Target, an FlgD Ig-like domain-containing protein from a Gemmatimonadota bacterium: MREDDPPKGFKLEQNYPNPFNPETRIPFTLDESLFEDGEPPAVSIRIFNILTQYVASPVALRVPGGDRLPVLQMEYPAPGRYEAYWDGRDRNGNLVASGIYLVQMTVGGKKDFIKMFVTK

Starting nanobody, numbered sequentially along its chain: QVQLQESGGGLVQAGGSLRLSCAASGSVSSNDTMGWYRQAPGKQRELVAAITGSGRRIYANSVKGRFTISRDNAANTVYLQMNSLKPEDTAVYYCNVVKSKITDDNFSYWGQGTQVTVSS

Predicted structure:
């Protein structure tokens, strides 16, 4: 069993703009290794506020069958670089408070993280 | 574990100044992001200012030009110089540390808060 960081096959990239108000794009990559089994990887991206509460998931951009849907267990068709989009609103449709937000990407039980800054 | 202790709050006339201090202890790194949030009654806790490990300073738009964040890495202390104070700055001010290395959703630590009251 490895305790170090073996290759995950995916990576979150820094959102842009950062800081942002109210919207941002969240780039990420899916490596070919995630597609070796012939099954498309399922991707979840979750955004947490500074109090560690889940606030939203960004929506997929330019994904056949999944465009503009929340990236929650979303199957991606091919390796490559993708972006997700967040309008800065929580699940109730309200703009979130200024602060630091954590983005968590999950694929196959493995996770990657970035920090985002919302400045209103 | 990170422990944070704020000081420097109080009552001040509009147009006045205050300097907040926050001493951090425990497992803190010069690479961590330190900052100040504030919360008025009935409102969400919101970012005031943050300073990253690389020295980047980020301010809420409502305080730009009036507030200055700084840190002393040798003392693990962050400061908030608040000038030209307004009644709308009245809130409890909380010190925060966000860890530079994020391996799970335990990414931020809080102080107890210090009250700032700005009278007209």
């Amino acid at each position: 069993m490895r305790e170090d960081d073996p290759p995950k096959g995916f990576k979150l990239e820094q959102n842009y703009p950062n800081p942002f108000n109210p919207e941002t794009r969240i780039p990420f990559t899916l490596d070919e290794s995630l597609f070796e089994d012939g099954e498309p990887p399922a991707v979840s991206i979750r955004i947490f506020n500074i109090l560690t509460q889940y606030v939203a998931s960004p929506v997929a951009l330019r994904v056949p069958g999944g465009d503009r849907l929340p990236v929650l267990q979303m199957e991606y068709p091919a390796p490559g670089r993708y972006e997700a989009y967040w309008d800065g609103r929580d699940r109730n449709g309200n703009l979130v408070a200024s602060g630091i937000y954590l983005v968590q990407m999950t694929v196959g039980g493995k996770k990657d993280f970035i920090k985002m800054f919302v400045t209103k | 574990q990170v422990q944070l202790q704020e000081s420097g709050g109080g009552l001040v006339q509009a147009g006045g100044s205050l300097r907040l201090s926050c001493a951090a202890s425990g497992s803190v790194s010069s690479n961590d992001t330190m900052g100040w949030y504030r919360q008025a009654p009935g409102k969400q806790r919101e970012l005031v200012a943050a300073i990253t490990g690389s020295g980047r300073r980020i301010y809420a738009n409502s305080v730009k030009g009036r507030f200055t964040i700084s840190r002393d890495n040798a003392a693990n202390t962050v400061y908030l110089q608040m000038n030209s104070l307004k009644p709308e700055d009245t809130a409890v001010y909380y010190c925060n540390v966000v860890k530079s290395k994020i391996t799970d959703d335990n990414f931020s630590y809080w102080g107890q808060g210090t009250q700032v009251t700005v009278s007209s």

None of these binders was made or assayed; structures and binding effects alike were computed.

## Design 1: K101R

The binder's Lys101, in CDR3, had no lasting contact with the target. For K101R, the prediction was that binding held. Arginine found no partner either, so the swap probably just exchanged one unengaged positive charge for another. The starting nanobody remained the parent sequence, to be replaced only by a design that improved on it.

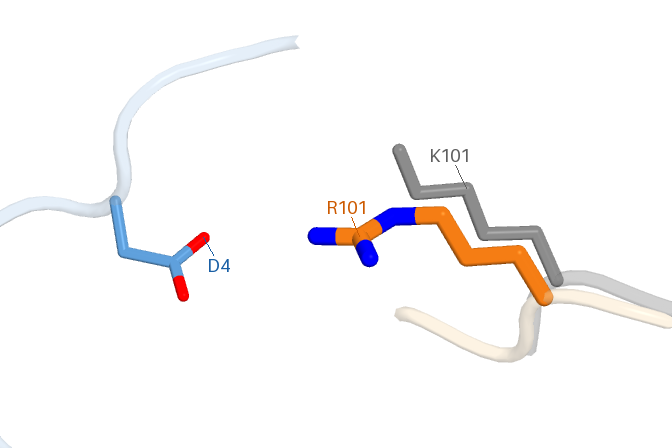
K101R near target Asp4, with the old side chain gray, the new one orange and the target blue. Throughout, dashed lines are the polar contacts of just the one model drawn; some don't hold up in repeat predictions, and the text doesn't count them.

## Design 2: I58F

Ile58, in the binder's CDR2, rested against target Pro19 and Phe117. What I58F produced was essentially unaltered predicted binding. Phenylalanine met the same residues, suggesting that this nonpolar patch accepted a ring as readily as a branched chain.

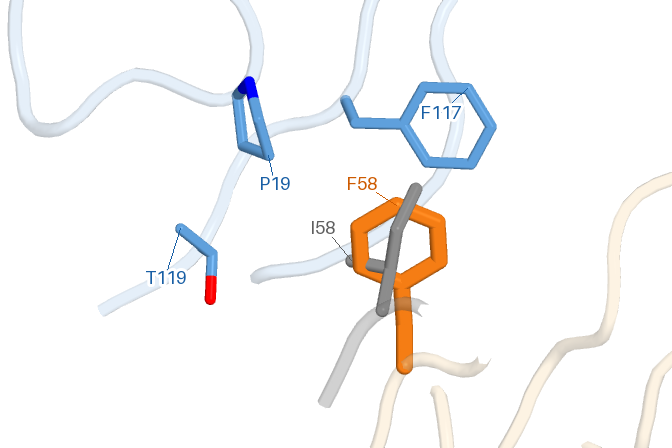
I58F beside target Pro19, Phe117 and Thr119.

## Design 3: N96W

Asn96, at the start of the binder's CDR3, lay against target Ile50. With N96W, the nanobody was predicted to grip the target far worse. No reliable bound arrangement emerged, so it could only be inferred that the bulky indole fitted poorly.

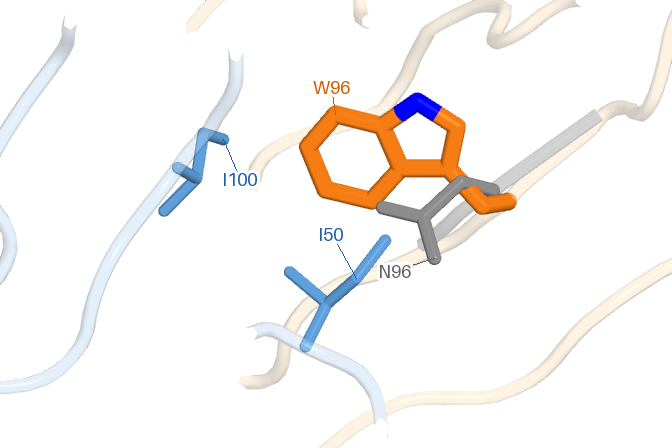
N96W with target Ile50 and Ile100.

## Design 4: Y59L

The binder's Tyr59, in CDR2, only grazed target Thr119. The Y59L variant was expected to bind about as tightly as the parent sequence. Leucine made no persistent contact, and the lost touch apparently mattered little.

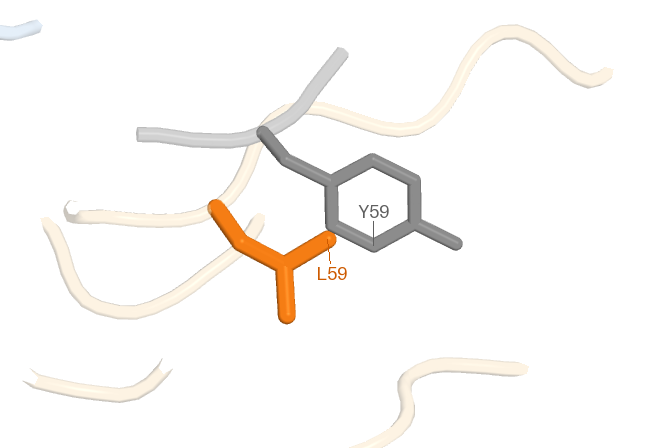
Y59L, with no target residue close enough to show.

## Design 5: I102V

Ile102, in the binder's CDR3, sat against target Leu102, Phe113 and Lys115. Relative to the parent sequence, I102V left the modelled association about the same and was not kept. The shorter valine retained target Leu102 and Phe113 but lost Lys115, which gained a hydrogen bond from the backbone of binder Lys99. Binder Arg56 also lost its bond to target Asn18, so gains and losses may have cancelled.

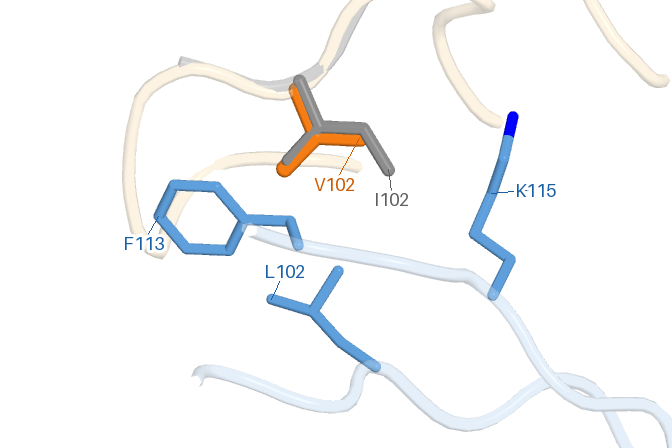
I102V among target Leu102, Phe113 and Lys115.

## Design 6: R56S

The binder's Arg56, in CDR2, hydrogen-bonded to the backbone of target Asn18. After R56S, predicted binding held. Serine made no stable contact, implying that the bond was dispensable, perhaps because water could replace it.

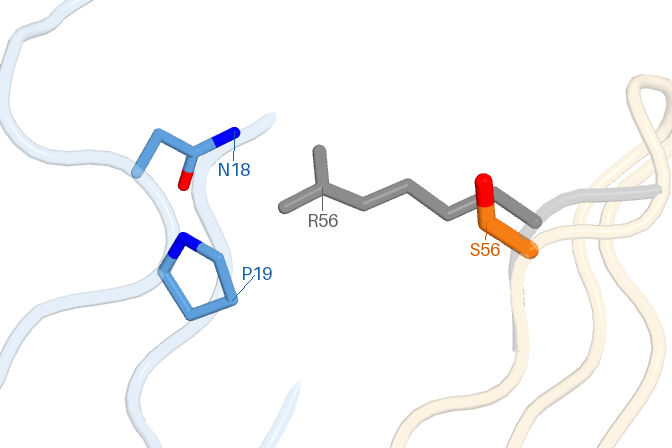
R56S near target Asn18 and Pro19.

## Design 7: N96K

This swap put lysine in place of binder Asn96, the neighbor of target Ile50. N96K produced much weaker computed binding. The nanobody could not be placed on the target with confidence; one plausible cause was the cost of burying a charge beside a hydrophobic side chain.

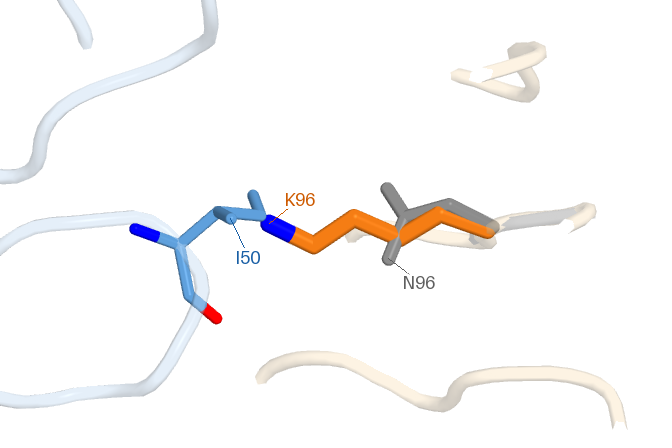
N96K laid onto the parent's pose, beside target Ile50.

## Design 8: I58A

Alanine replaced the binder's Ile58, which had covered target Pro19 and Phe117. With I58A, the modelled grip was worse. Alanine reached neither residue, and contacts with target Asn18, Thr52 and Lys120 also lapsed. Since phenylalanine had been tolerated, the position appeared to need nonpolar bulk.

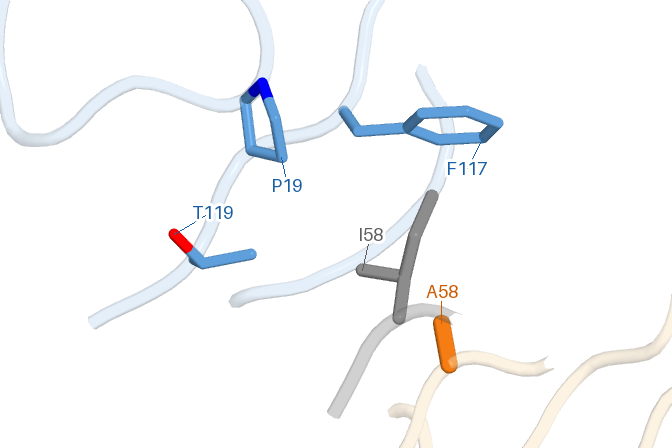
I58A facing target Pro19, Phe117 and Thr119.

## Design 9: Y59M

Methionine replaced binder Tyr59, which had brushed target Thr119. The Y59M variant was predicted to bind much like the parent sequence. Like leucine, methionine did not engage the target, consistent with a peripheral position.

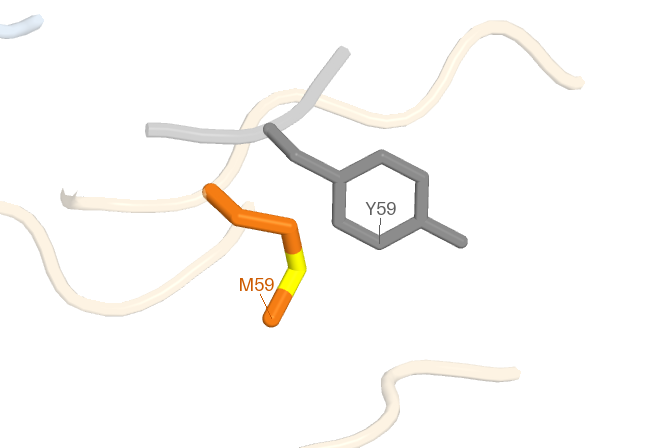
Y59M, with no target residue near enough to draw.

## Design 10: S54G

The binder's Ser54, in CDR2, had no regular partner on the target. S54G did not appreciably alter the computed association. Glycine had none either, and any added loop flexibility seemed inconsequential.

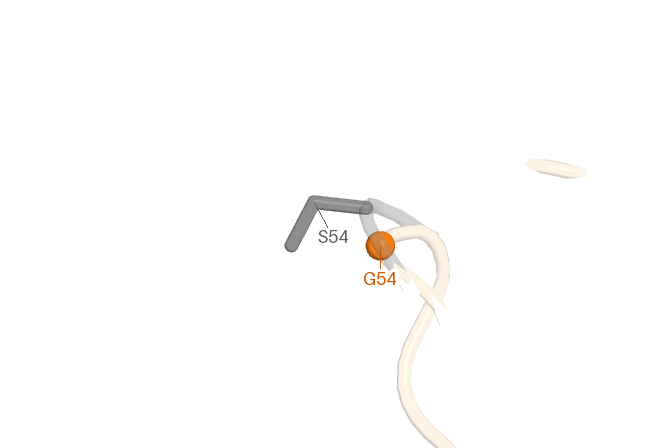
S54G, with no target residue within drawing range.

## Design 11: T103I

Thr103, in the binder's CDR3, lightly touched target Phe113. Under T103I, binding was predicted to hold. Isoleucine stayed just as marginal, so its greater hydrophobicity probably buried little extra surface.

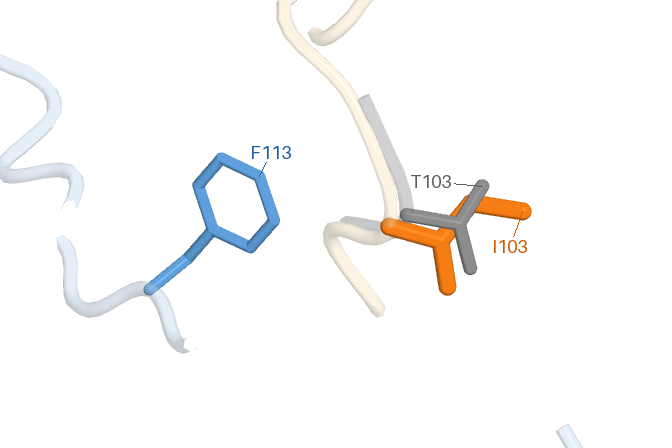
T103I near target Phe113.

## Design 12: R57T

The binder's Arg57, in CDR2, made no sustained target contact. R57T produced no real change in expected binding. Threonine was equally unengaged, and although several framework contacts rearranged, the positive charge appeared unnecessary.

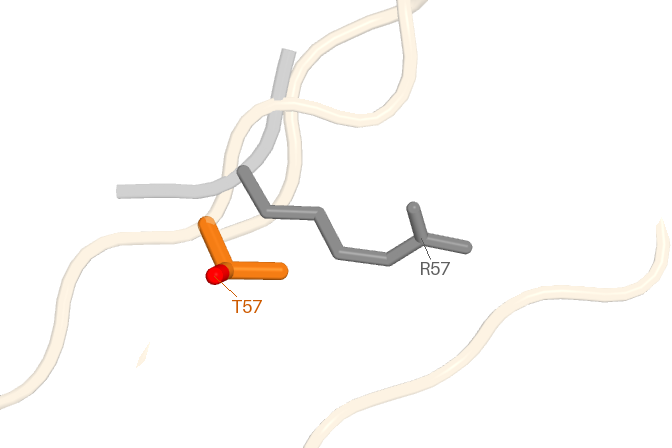
R57T, with no target residue close enough to appear.

## Design 13: S100N

Ser100, in the binder's CDR3, skimmed target Lys115. With S100N, the predicted grip was about the same. Asparagine made similarly faint contact, its longer polar side chain apparently adding nothing.

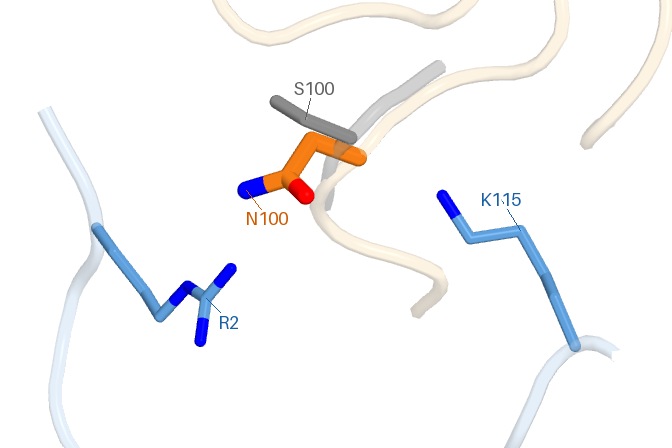
S100N with target Arg2 and Lys115.

## Design 14: S108V

The binder's Ser108, in CDR3, leaned on target Ile50 and hydrogen-bonded to its backbone. The S108V variant was modelled to bind less tightly than the parent sequence. Valine kept the packing without the bond, and the nanobody shifted, losing framework contacts with target Ser98, Gly99 and Lys120. The branched side chain may have fitted awkwardly while offering nothing in return for the hydroxyl.

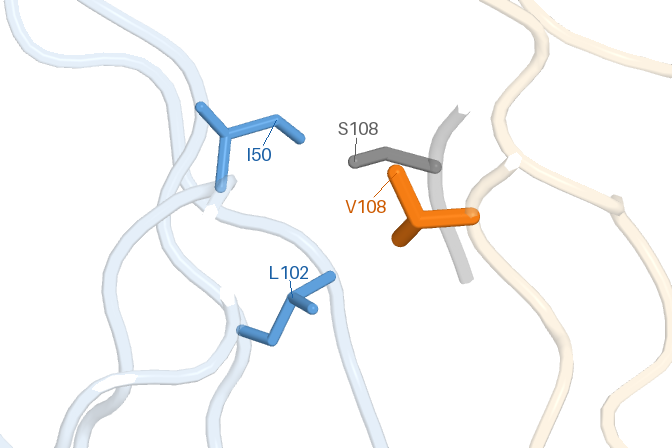
S108V beside target Ile50 and Leu102.

## Design 15: S108P

Proline replaced the same binder serine, with its packing and hydrogen bond at target Ile50. Relative to the parent sequence, S108P strengthened the predicted association and was carried forward.

Proline lay against Ile50 without the bond. Binder Arg45 met target Leu51, while hydrogen bonds to target Ser98 and Asn18 disappeared. Much of this had also happened with valine, so the contacts did not explain the gain. Proline's ring restricts the backbone and may have held the loop in a favorable shape.

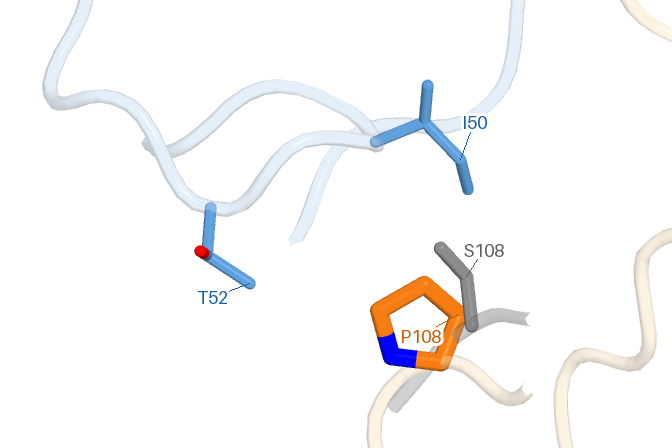
S108P beside target Ile50 and Thr52.

## Design 16: I102V with Pro108 present

In the new parent sequence, binder Ile102 still touched target Leu102, Phe113 and Lys115. This time the predicted consequence of I102V was improved binding, and the swap was kept.

Valine retained those partners and added target Ile114. The backbone of binder Lys99 bonded to target Lys115, binder Thr103 settled onto target Phe113, and binder Phe107 traded target Thr52 for Asn49. With Pro108 present, the smaller side chain may have let CDR3 sit closer to the target's strand.

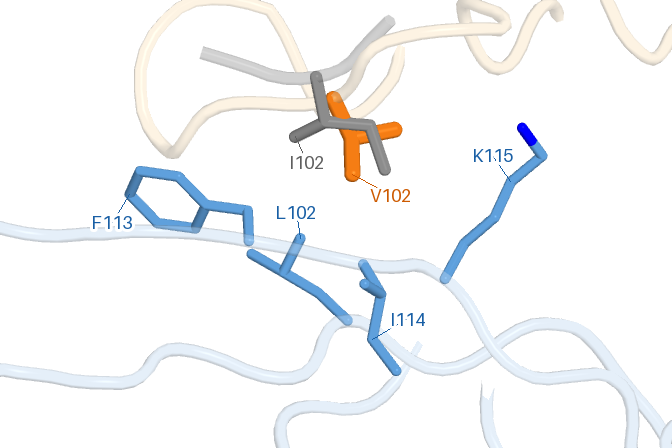
I102V among target Leu102, Phe113, Ile114 and Lys115.

## Design 17: N96F

In the S108P+I102V parent sequence, binder Asn96 scarcely reached target Ile50. What N96F produced was tighter computed binding, and this design became the parent sequence.

Phenylalanine pressed against target Ile100, and binder Thr33 gained contact with target Phe117. Uncharged and smaller than tryptophan, the ring plausibly filled a hydrophobic gap. Tryptophan and lysine had been tried in the starting sequence, however, so the altered loop may also have contributed to the difference.

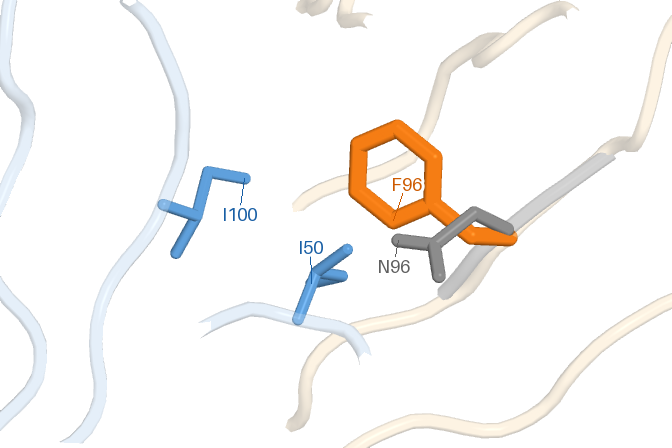
N96F with target Ile50 and Ile100.

## Design 18: V98E

Val98, in the binder's CDR3, rested on target Lys115. With V98E, the nanobody was expected to grip far worse, and valine stayed. Glutamate kept the contact and formed a salt bridge with Lys115, but binder Thr33 and Thr52 left target Phe117, and binder Arg45 left target Leu51. Stripping water from a carboxylate near target Ile50 and Ile100 probably cost more than the ion pair and the hydrogen bonds regained elsewhere repaid.

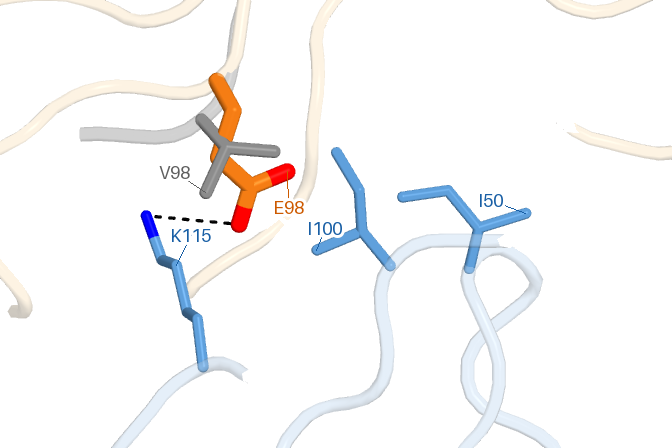
V98E among target Ile50, Ile100 and Lys115.

## Design 19: F107G

Phe107, in the binder's CDR3, nestled among target Ile50, Ile100, Tyr101 and Leu102. The F107G variant was predicted to bind far less tightly than the parent sequence and was dropped. Glycine kept none of these contacts; binder Val102 also lost target Ile114, and binder Thr103 lost target Phe113. The ring probably both covered the hydrophobic patch and braced the loop.

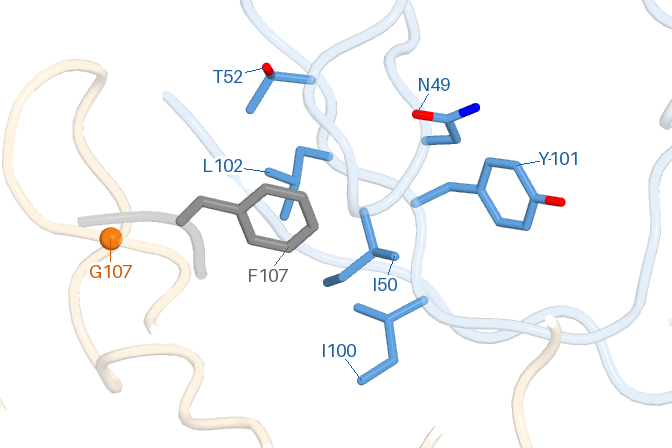
F107G amid target Ile50, Ile100, Tyr101 and Leu102.

## The resulting nanobody

The best design was N96F+I102V+S108P, with a confidently modelled interface and far better predicted binding than the start.

Final sequence: QVQLQESGGGLVQAGGSLRLSCAASGSVSSNDTMGWYRQAPGKQRELVAAITGSGRRIYANSVKGRFTISRDNAANTVYLQMNSLKPEDTAVYYCFVVKSKVTDDNFPYWGQGTQVTVSS

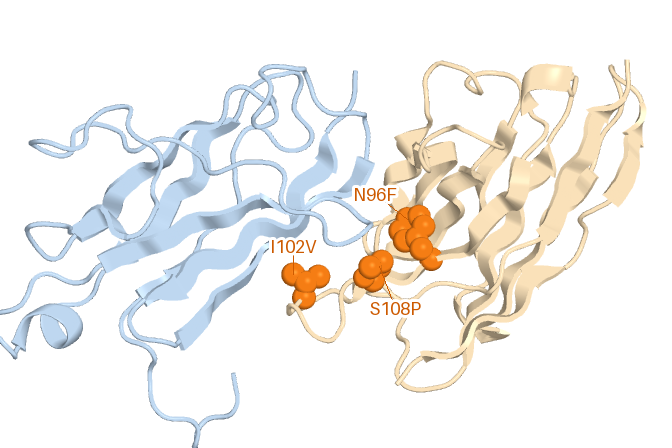
The final complex, with the target pale blue, the binder pale orange and the N96F+I102V+S108P side chains as orange spheres.

The predictions favored a nonpolar CDR3 face over target Ile50, Ile100 and Leu102. On the binder, that meant an aromatic ring at 107, proline at 108 and, added in turn to that loop, a compact valine at 102 and phenylalanine at 96. They also favored uncharged valine at binder position 98 and a sizeable hydrophobic residue at 58, against target Phe117. Framework Tyr37 and Trp110 touched target Ile50, and binder Asp104 paired with target Lys111, though these were never varied.

The swaps tried at binder positions 54, 56, 57, 59, 100, 101 and 103 made little predicted difference. The changes to avoid were stripping the side chain from 58 or 107, glutamate at 98 even with a salt bridge available, and, at least in the starting loop, valine at 108 or lysine or tryptophan at 96.